Changing a minibinder against an archaeal PqqD family protein

A valine near the start of the target chain stood out in this site, offering both a hydrophobic side chain and a backbone open to hydrogen bonding. The target was a PqqD family protein from Archaea, possibly just one domain of it, and the binder was a helical miniprotein of 70 residues. All structures and effects on binding were computed, and none was tested by experiment.

Target sequence: MGVPMKFKTPVSKKLEMLIPKRLDVKWEKENGVVVVTFKKNFNRFEKFLHKILKGPENIRLRMDKQGTDIWELCDGKHSVKDICEAMNAKYREEMEPVPEKVSGFLQILLQRQLIRLERKNEKEN

Starting binder: MARYSRRERAFLAAVIYILSELLKLEAEREGGGRYIRLYRRARRIKDKYDPDGDYDAALEEADRLAREID

The predicted pose of the binder on its target:
Amino acid sequence: MGVPMKFKTPVSKKLEMLIPKRLDVKWEKENGVVVVTFKKNFNRFEKFLHKILKGPENIRLRMDKQGTDIWELCDGKHSVKDICEAMNAKYREEMEPVPEKVSGFLQILLQRQLIRLERKNEKEN
Amino acid sequence: MARYSRRERAFLAAVIYILSELLKLEAEREGGGRYIRLYRRARRIKDKYDPDGDYDAALEEADRLAREID
Repeated sequence: MGVPMKFKTPVSKKLEMLIPKRLDVKWEKENGVVVVTFKKNFNRFEKFLHKILKGPENIRLRMDKQGTDIWELCDGKHSVKDICEAMNAKYREEMEPVPEKVSGFLQILLQRQLIRLERKNEKEN
Repeated sequence: MARYSRRERAFLAAVIYILSELLKLEAEREGGGRYIRLYRRARRIKDKYDPDGDYDAALEEADRLAREID
């Protein structure tokens, strides 16, 4: 069954235990997909021009259905393994290979500073 | 002798990137020399092997790093 079999190496197994959590960014769901709104990364001159010209302050990033589901699961309560299992259960072959697609999307979210990572608390005991 | 498809190369790169970001956060949060050394190793693997490197070597180094994190 849709076990995250691609996470069999030691390095990839470390990803399974990570818990992504959305940072404090504005987002909403429009027509079934997530749209994230965040401030443009302006240099000093662009910030000055933006205030004068009254251009848009924010960038809107629109996700697809699969990205929306992953984003909603980045709630600090689901590990990467949990996310992969949920995505596999919902999409089956449409999303194969699931671990690669989830990992790639999480990489994008990290690069854009939209999520952070936590380790699953396995050392509590 | 293409042991890794383009997709597998991208997966390993994503895995190493995600792991390095975790280690960076842990080093910042705890200030420990251990996490700083692991972060530097993860970054070196990424810089040395991605995108055109020896993927067998990269996987071996990444696996060793992962075992040290436990």

The binder's first helix lay across target L15, S103, Q107 and L110, reaching from target P97 to R119. Its third helix covered target P10 and that valine, V11. Each mutant was made from, and compared with, the best design so far, called the incumbent. Changes always refer to binder residues.

Mutant 1. D63->N altered a third-helix residue that rested on target P10 and hydrogen-bonded to the backbone of target V11. The change was a large predicted gain for binding, and the mutant became the incumbent. Asparagine kept both contacts, while binder D70 gained a salt bridge to target K14. A neutral amide may have been easier to bury here than a carboxylate, though the local contacts did not explain the size of the gain.

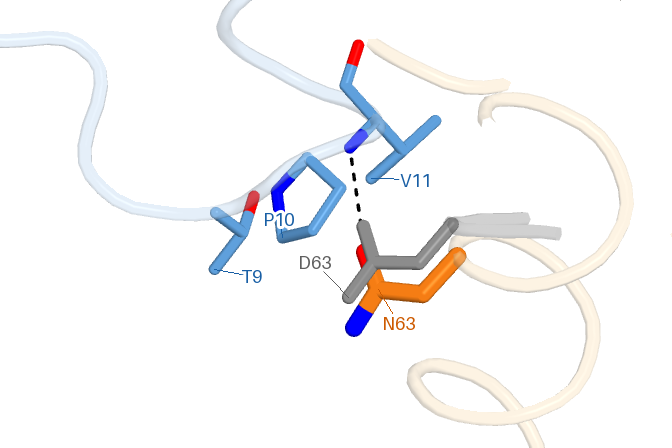
D63->N beside target T9, P10 and V11, with the old side chain gray, the new one orange and target residues blue. Throughout, dashed lines are the polar contacts of just the one model drawn; the description keeps to bonds found in a majority of the models.

Mutant 2. F11->Y added a hydroxyl to a first-helix ring that touched target F7, S12, P99, E100 and S103. According to the prediction, this mutant bound far worse than the incumbent. Tyrosine lost target F7 and S12, and binder V15 came away from target S12 and L15. In this setting, the hydroxyl may have unseated the ring without finding a partner.

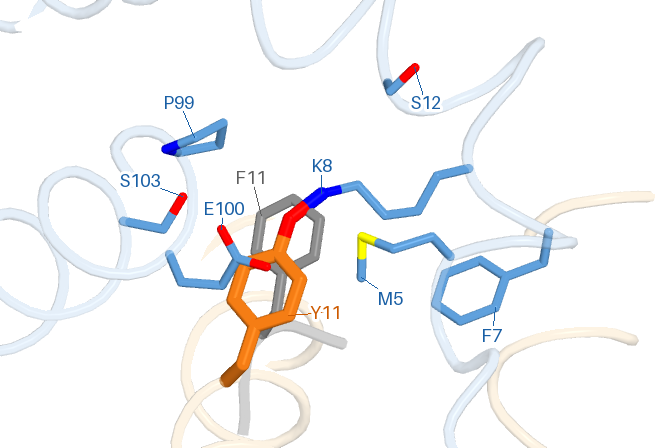
F11->Y among target F7, S12, P99, E100 and S103.

Mutant 3. F11->Y was combined with A14->T and E21->L, all on the first helix. F11 occupied the site just described, A14 lay against target S103 and Q107, and E21 grazed target L117. Against the incumbent, predicted binding was far weaker. No reliable binding arrangement emerged, so no contacts could be read. The tyrosine had already been costly alone, but the share of each change was unknown.

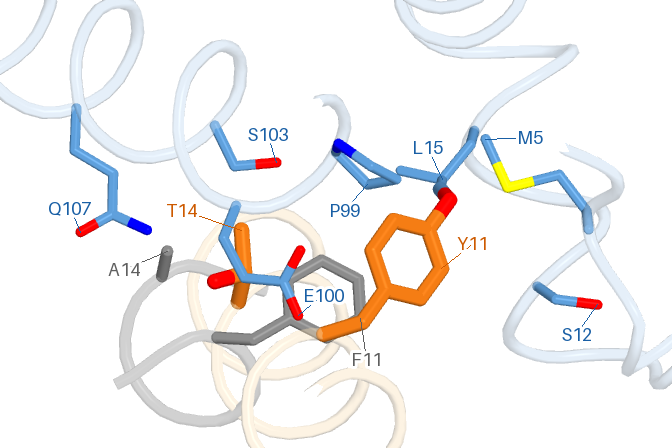
F11->Y and A14->T near target L15, P99, E100, S103 and Q107.

Mutant 4. V15->I enlarged a first-helix side chain lying against target V11, S12 and L15. The modeled grip on the target loosened. Isoleucine touched the same residues, while contacts elsewhere came and went: binder L22 reached target L117, but binder E26 left target R119 and binder A66 left target P10. The extra carbon may have nudged this particular binder out of position.

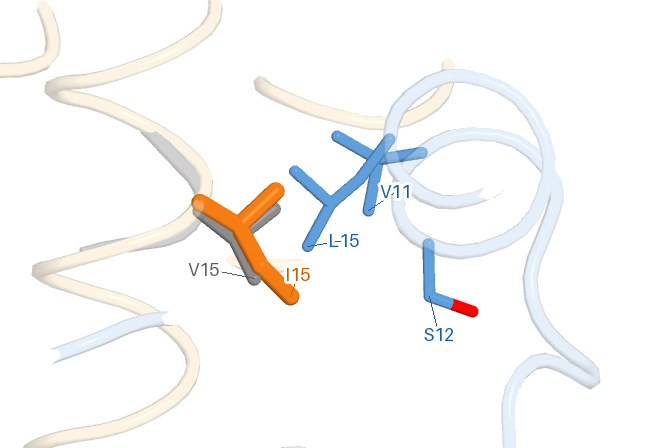
V15->I against target V11, S12 and L15.

Mutant 5. F11->L came with A66->K and D70->K. F11 sat between target F7 and P99, A66 touched target P10, V11 and K14, and the terminal D70 paired with target K14. The trio was a large predicted loss for binding, and the model could not place the binder with confidence. Removing the aromatic ring and bringing positive charges toward a target lysine were both plausible causes.

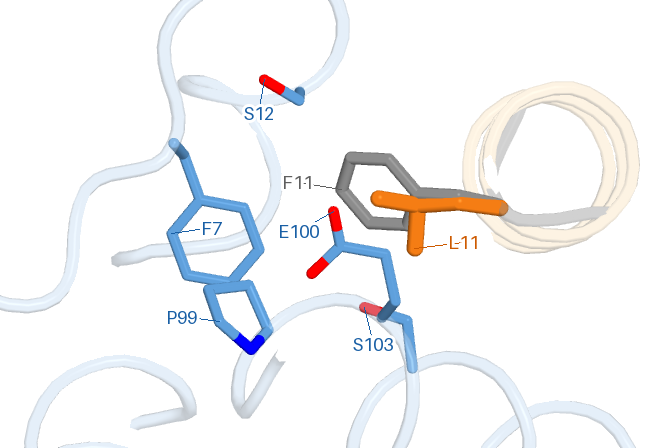
F11->L, laid onto the earlier design's pose, with target F7, S12, P99, E100 and S103.

Mutant 6. F11->Y was joined by L25->Q and Y55->F. F11 held its usual site, L25 on the first helix only brushed target L117, and Y55 on the third had no steady partner. The prediction had this mutant binding better than the incumbent, and all three changes were carried forward. Y11 hydrogen-bonded to target S12, and F55 touched target F7. Q25 lay along target R116 and L117 and hydrogen-bonded to the L117 backbone, as an amide can at an exposed strand. Since tyrosine alone had hurt, its companions apparently offset or accommodated it.

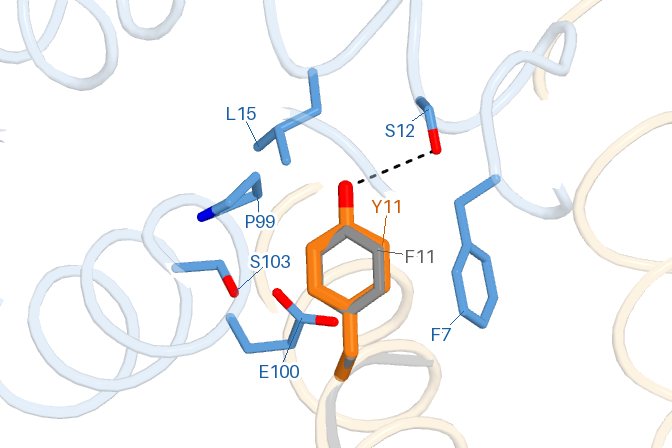
F11->Y among target F7, S12, L15, P99, E100 and S103.

Mutant 7. V15->I, E21->L and Y35->W were made together. V15 touched target V11 and L15, E21 now leaned on target L110, and Y35 on the second helix hydrogen-bonded to target R119. Compared with the incumbent, computed binding was much weaker. I15 added target S12 and L21 added target Q107, but W35 scarcely reached target R119. Binder Y11 lost its hydrogen bond and its contact with target E100, suggesting that the first helix had shifted.

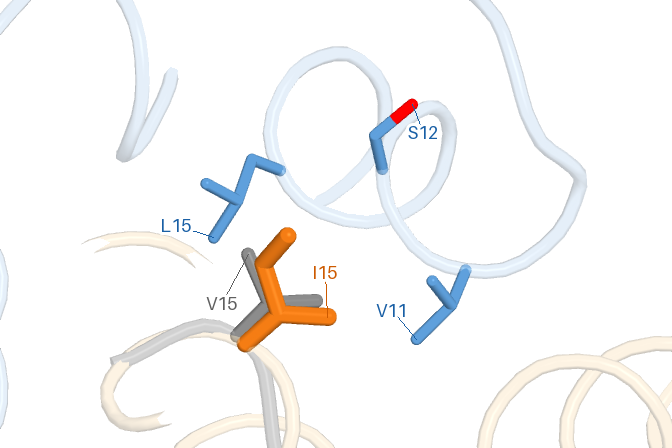
V15->I with target V11, S12 and L15, the old binder laid onto the new pose.

Mutant 8. E21->L was made alone, replacing the glutamate beside target L110. The predicted grip loosened sharply. Leucine touched target Q107 and L110, yet binder Y11 suffered the same losses as in mutant 7, and binder R7 traded target P97 for a salt bridge to target E96. A locally sensible hydrophobic contact seemed to have displaced the helix, and this change could have accounted for the previous result.

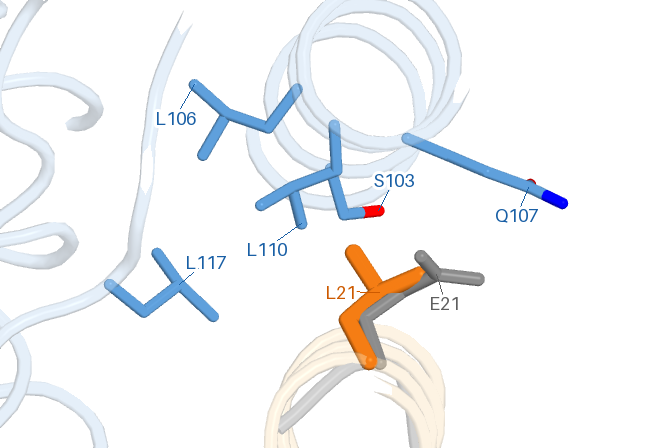
E21->L near target Q107, L110 and L117, the old binder laid onto the new pose.

Mutant 9. A14->T accompanied V15->I and Y35->W. A14 faced target S103 and Q107, V15 touched target V11 and L15, and Y35 bonded to target R119. The set was a predicted gain for binding and became the incumbent. T14 added a hydrogen bond to target Q107, I15 kept valine's partners, and W35 lay against target R119, a common pairing of indole and arginine. Binder Y11 lost its contacts with target S12 and S103. The threonine bond was a plausible contributor, though this mutant could not separate the changes.

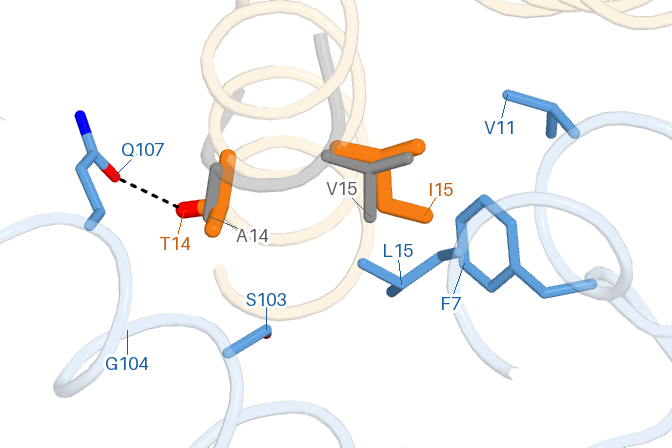
A14->T and V15->I with target V11, L15, S103 and Q107.

Mutant 10. W35->D, F55->W and N63->F were combined. W35 rested on target R119, F55 no longer had a steady partner, and N63 touched target P10 and bonded to the target V11 backbone. This mutant was predicted to bind far worse than the incumbent, and it found no dependable pose. Phenylalanine could not supply that hydrogen bond and may have crowded the site, but either other change could also have contributed.

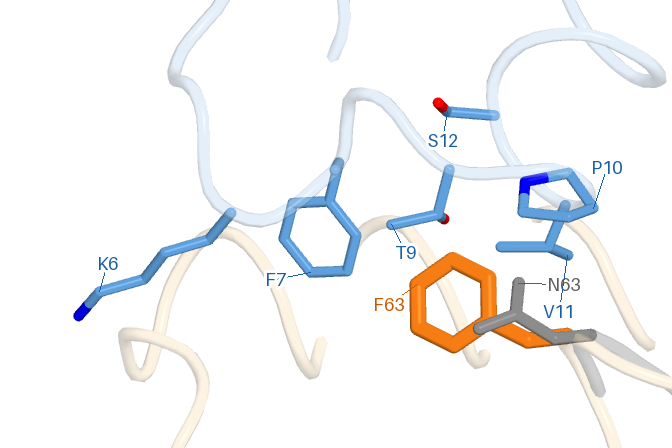
N63->F, laid onto the earlier design's pose, near target T9, P10, V11 and S12.

Mutant 11. Y11->F, T14->A and I15->A trimmed the first helix. Y11 touched target L15, P99 and E100, T14 bonded to target Q107, and I15 lay on target V11 and L15. Relative to the incumbent, expected binding was far weaker. F11 made broad contact, including target M5 and S12, but A14 lost target Q107 and A15 hardly reached its partners. The alanines probably left the center of the interface underfilled.

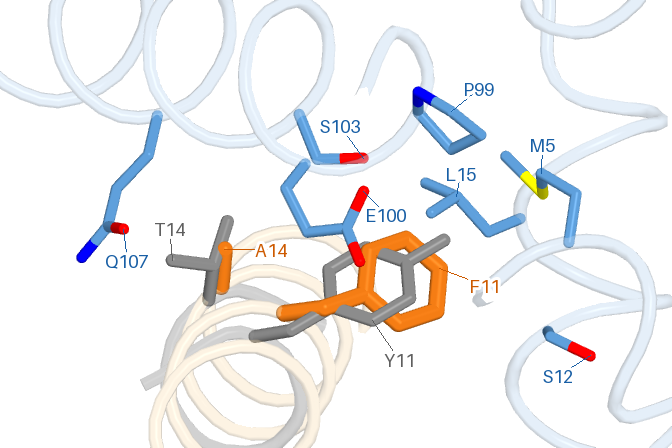
Y11->F and T14->A among target M5, S12, L15, P99, E100, S103 and Q107.

Mutant 12. Q25->K came with L59->I and D70->S. Q25 bonded to the target L117 backbone, L59 on the third helix skimmed target V11, and D70 paired with target K14. The computed grip loosened greatly, leaving the binder's position uncertain. Lysine would have brought positive charge near target R116, and serine could not form the salt bridge, but neither explanation was tested alone.

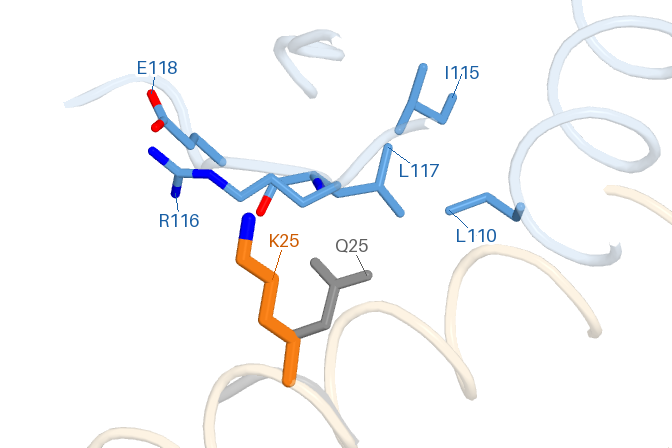
Q25->K, laid onto the earlier design's pose, beside target I115, R116 and L117.

Mutant 13. R7->Y, T14->K and L19->W all altered the first helix. R7 touched target P97, T14 bonded to target Q107, and L19 touched target K14. Together they were a predicted loss for binding. Y7 stayed on target P97, the new lysine exchanged target Q107 for a salt bridge to target E100, and W19 bonded to the target V11 backbone. Meanwhile, binder I15 left target L15, so the new polar contacts may have come at the expense of central packing.

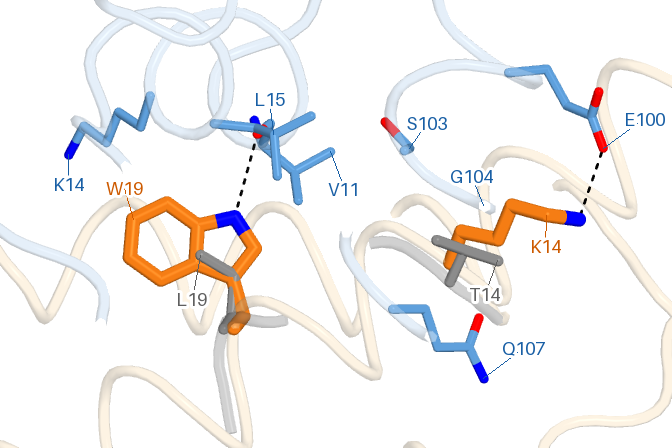
T14->K and L19->W with target V11, K14, E100, S103 and Q107.

Mutant 14. T14->N replaced the threonine that touched target S103 and bonded to target Q107. By the prediction, this mutant bound about as well as the incumbent, which was retained. Asparagine hydrogen-bonded to target S103 and the target E100 backbone instead. This polar patch apparently accepted more than one bonding arrangement from a small side chain.

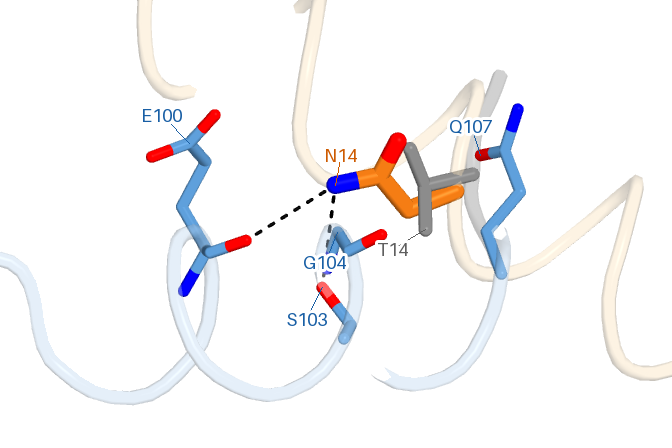
T14->N near target E100, S103, G104 and Q107.

Mutant 15. N63->D restored the original residue where asparagine touched target P10 and bonded to the target V11 backbone. Against the incumbent, predicted binding was equivalent, and N63 stayed. Aspartate kept both contacts and also packed against target V11. The large advantage of asparagine in mutant 1 therefore seemed to depend on the rest of the binder, for reasons the contacts did not reveal.

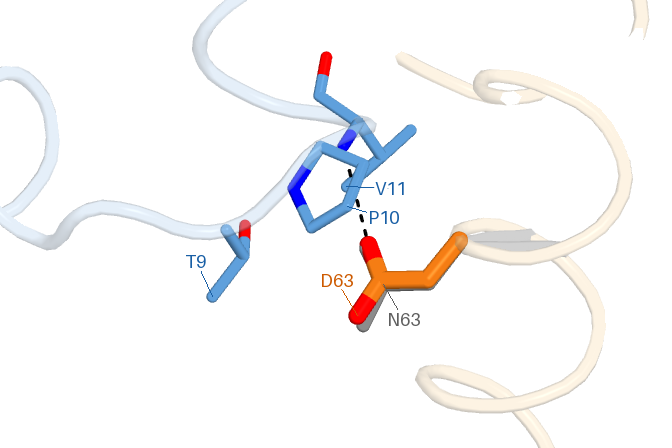
N63->D beside target T9, P10 and V11.

Mutant 16. R7->E and Y11->F were combined with N63->D. R7 touched target P97, Y11 lay on target L15, P99 and E100, and N63 bonded to the target V11 backbone. The modeled grip neither tightened nor loosened, so the incumbent stood. E7 made no steady contact, F11 added target M5 and F7, and D63 gained a hydrogen bond to target T9. Unless the effects canceled, neither the arginine nor the tyrosine hydroxyl was essential.

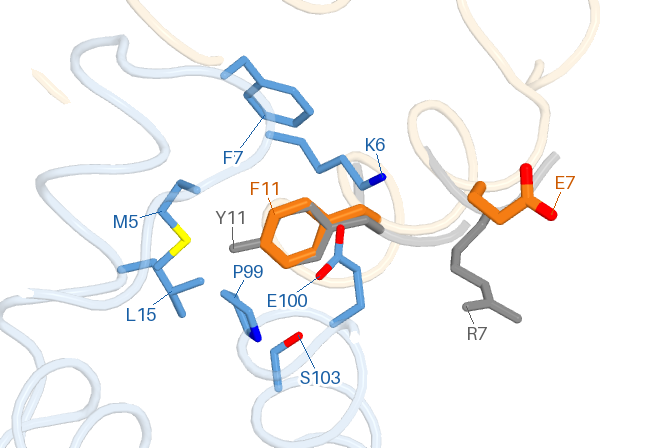
Y11->F and R7->E with target M5, F7, L15, P99 and E100.

Mutant 17. T14->A, on its own, shortened the side chain that touched target S103 and bonded to target Q107. It was a predicted loss for binding. Alanine kept target S103 but no longer reached target Q107. Together with the neutral result for asparagine, this suggested that a compact hydrogen-bonding residue was useful here, and that threonine had helped mutant 9.

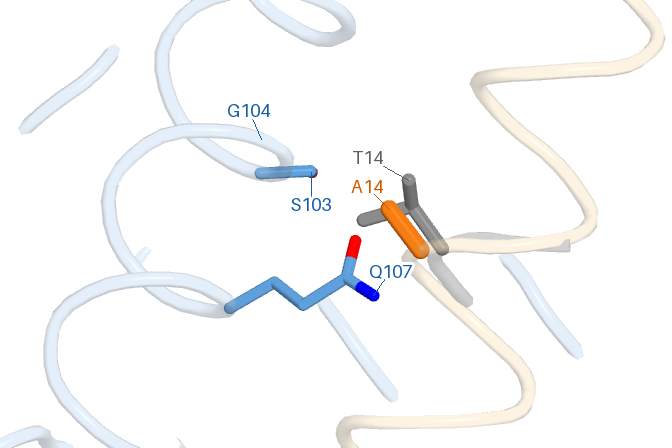
T14->A facing target S103, G104 and Q107.

Mutant 18. Y11->L, E21->M and W35->E were made together. Y11 touched target L15, P99 and E100, E21 touched target L110, and W35 rested on target R119. The prediction put this mutant's binding below the incumbent's. L11 touched target F7 and E100 but lost target L15 and P99, while M21 kept target L110. E35 formed no steady contact despite its complementary charge. Losing the packing of the aromatic rings was a likely, but unseparated, cause.

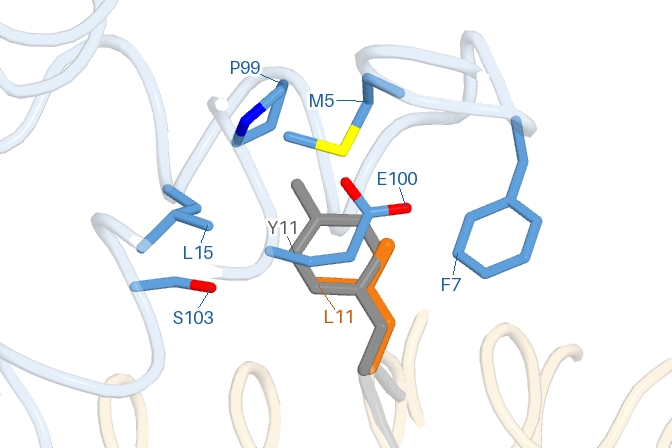
Y11->L among target F7, L15, P99, E100 and S103.

Mutant 19. L12->N and I18->Q on the first helix came with A62->L on the third. L12 had no steady target partner, I18 nestled among target L15, S103 and L110, and A62 touched target V11. Measured against the incumbent's prediction, binding was far weaker, and no trustworthy pose was found. Glutamine may have put an amide into a largely hydrophobic spot, leucine may have crowded target V11, or losing binder L12 may have disturbed the fold.

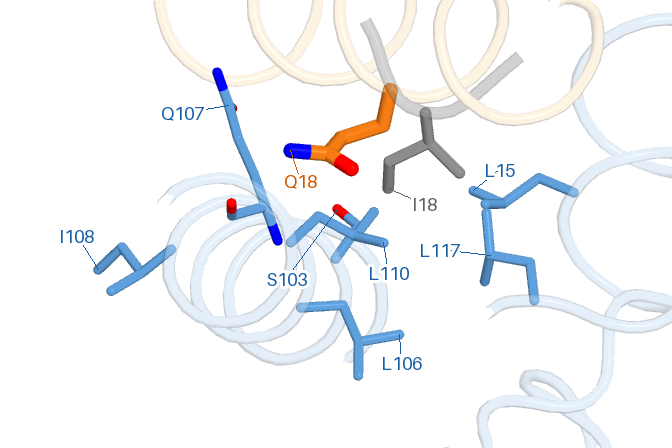
I18->Q, laid onto the earlier design's pose, near target L15, S103, L106 and L110.

Mutant 9 was the best design overall, predicted to bind far better than the start and with a confidently modeled interface. It carried F11->Y, A14->T, V15->I, L25->Q, Y35->W, Y55->F and D63->N.

Final binder: MARYSRRERAYLATIIYILSELLKQEAEREGGGRWIRLYRRARRIKDKYDPDGDFDAALEEANRLAREID

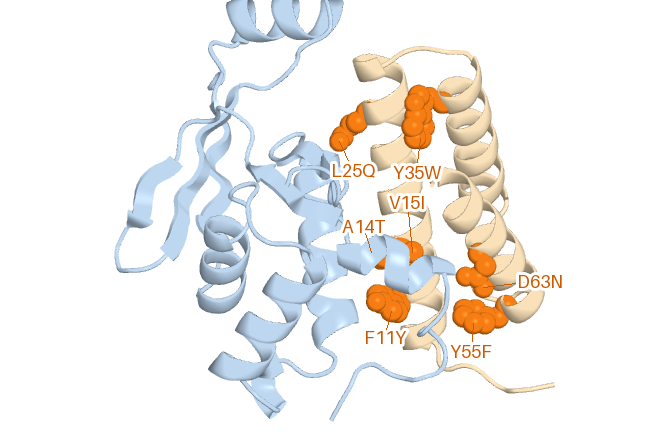
The whole final complex, with the target pale blue, the binder pale orange and side chains that differ from the start as orange spheres.

The predictions favored a first helix with an aromatic residue at binder position 11, against target L15, P99 and E100; whether tyrosine served as well as phenylalanine depended on the other changes. Binder position 14 preferred threonine or asparagine to alanine, for hydrogen bonding to the patch around target S103 and Q107. Branched hydrophobic residues at binder positions 15 and 18 covered target V11, L15 and L110, and glutamate at position 21 fared much better than leucine.

Toward the edges, the favored design set binder Q25 against the backbone of target L117 and surrounded target R119 with binder L22, E26, E30 and W35, the glutamates forming salt bridges. On the third helix, small residues at binder positions 62 and 66 lay on target V11, asparagine or, in later designs, aspartate at position 63 bonded to its backbone, and the terminal D70 paired with target K14. Most of these roles were inferred from contacts or combined changes. With that caution, the predictions argued against leucine at binder positions 11 and 21, shrinking position 15 or making position 18 polar, adding bulk beside target P10 and V11, and placing lysines near target K14 or R116.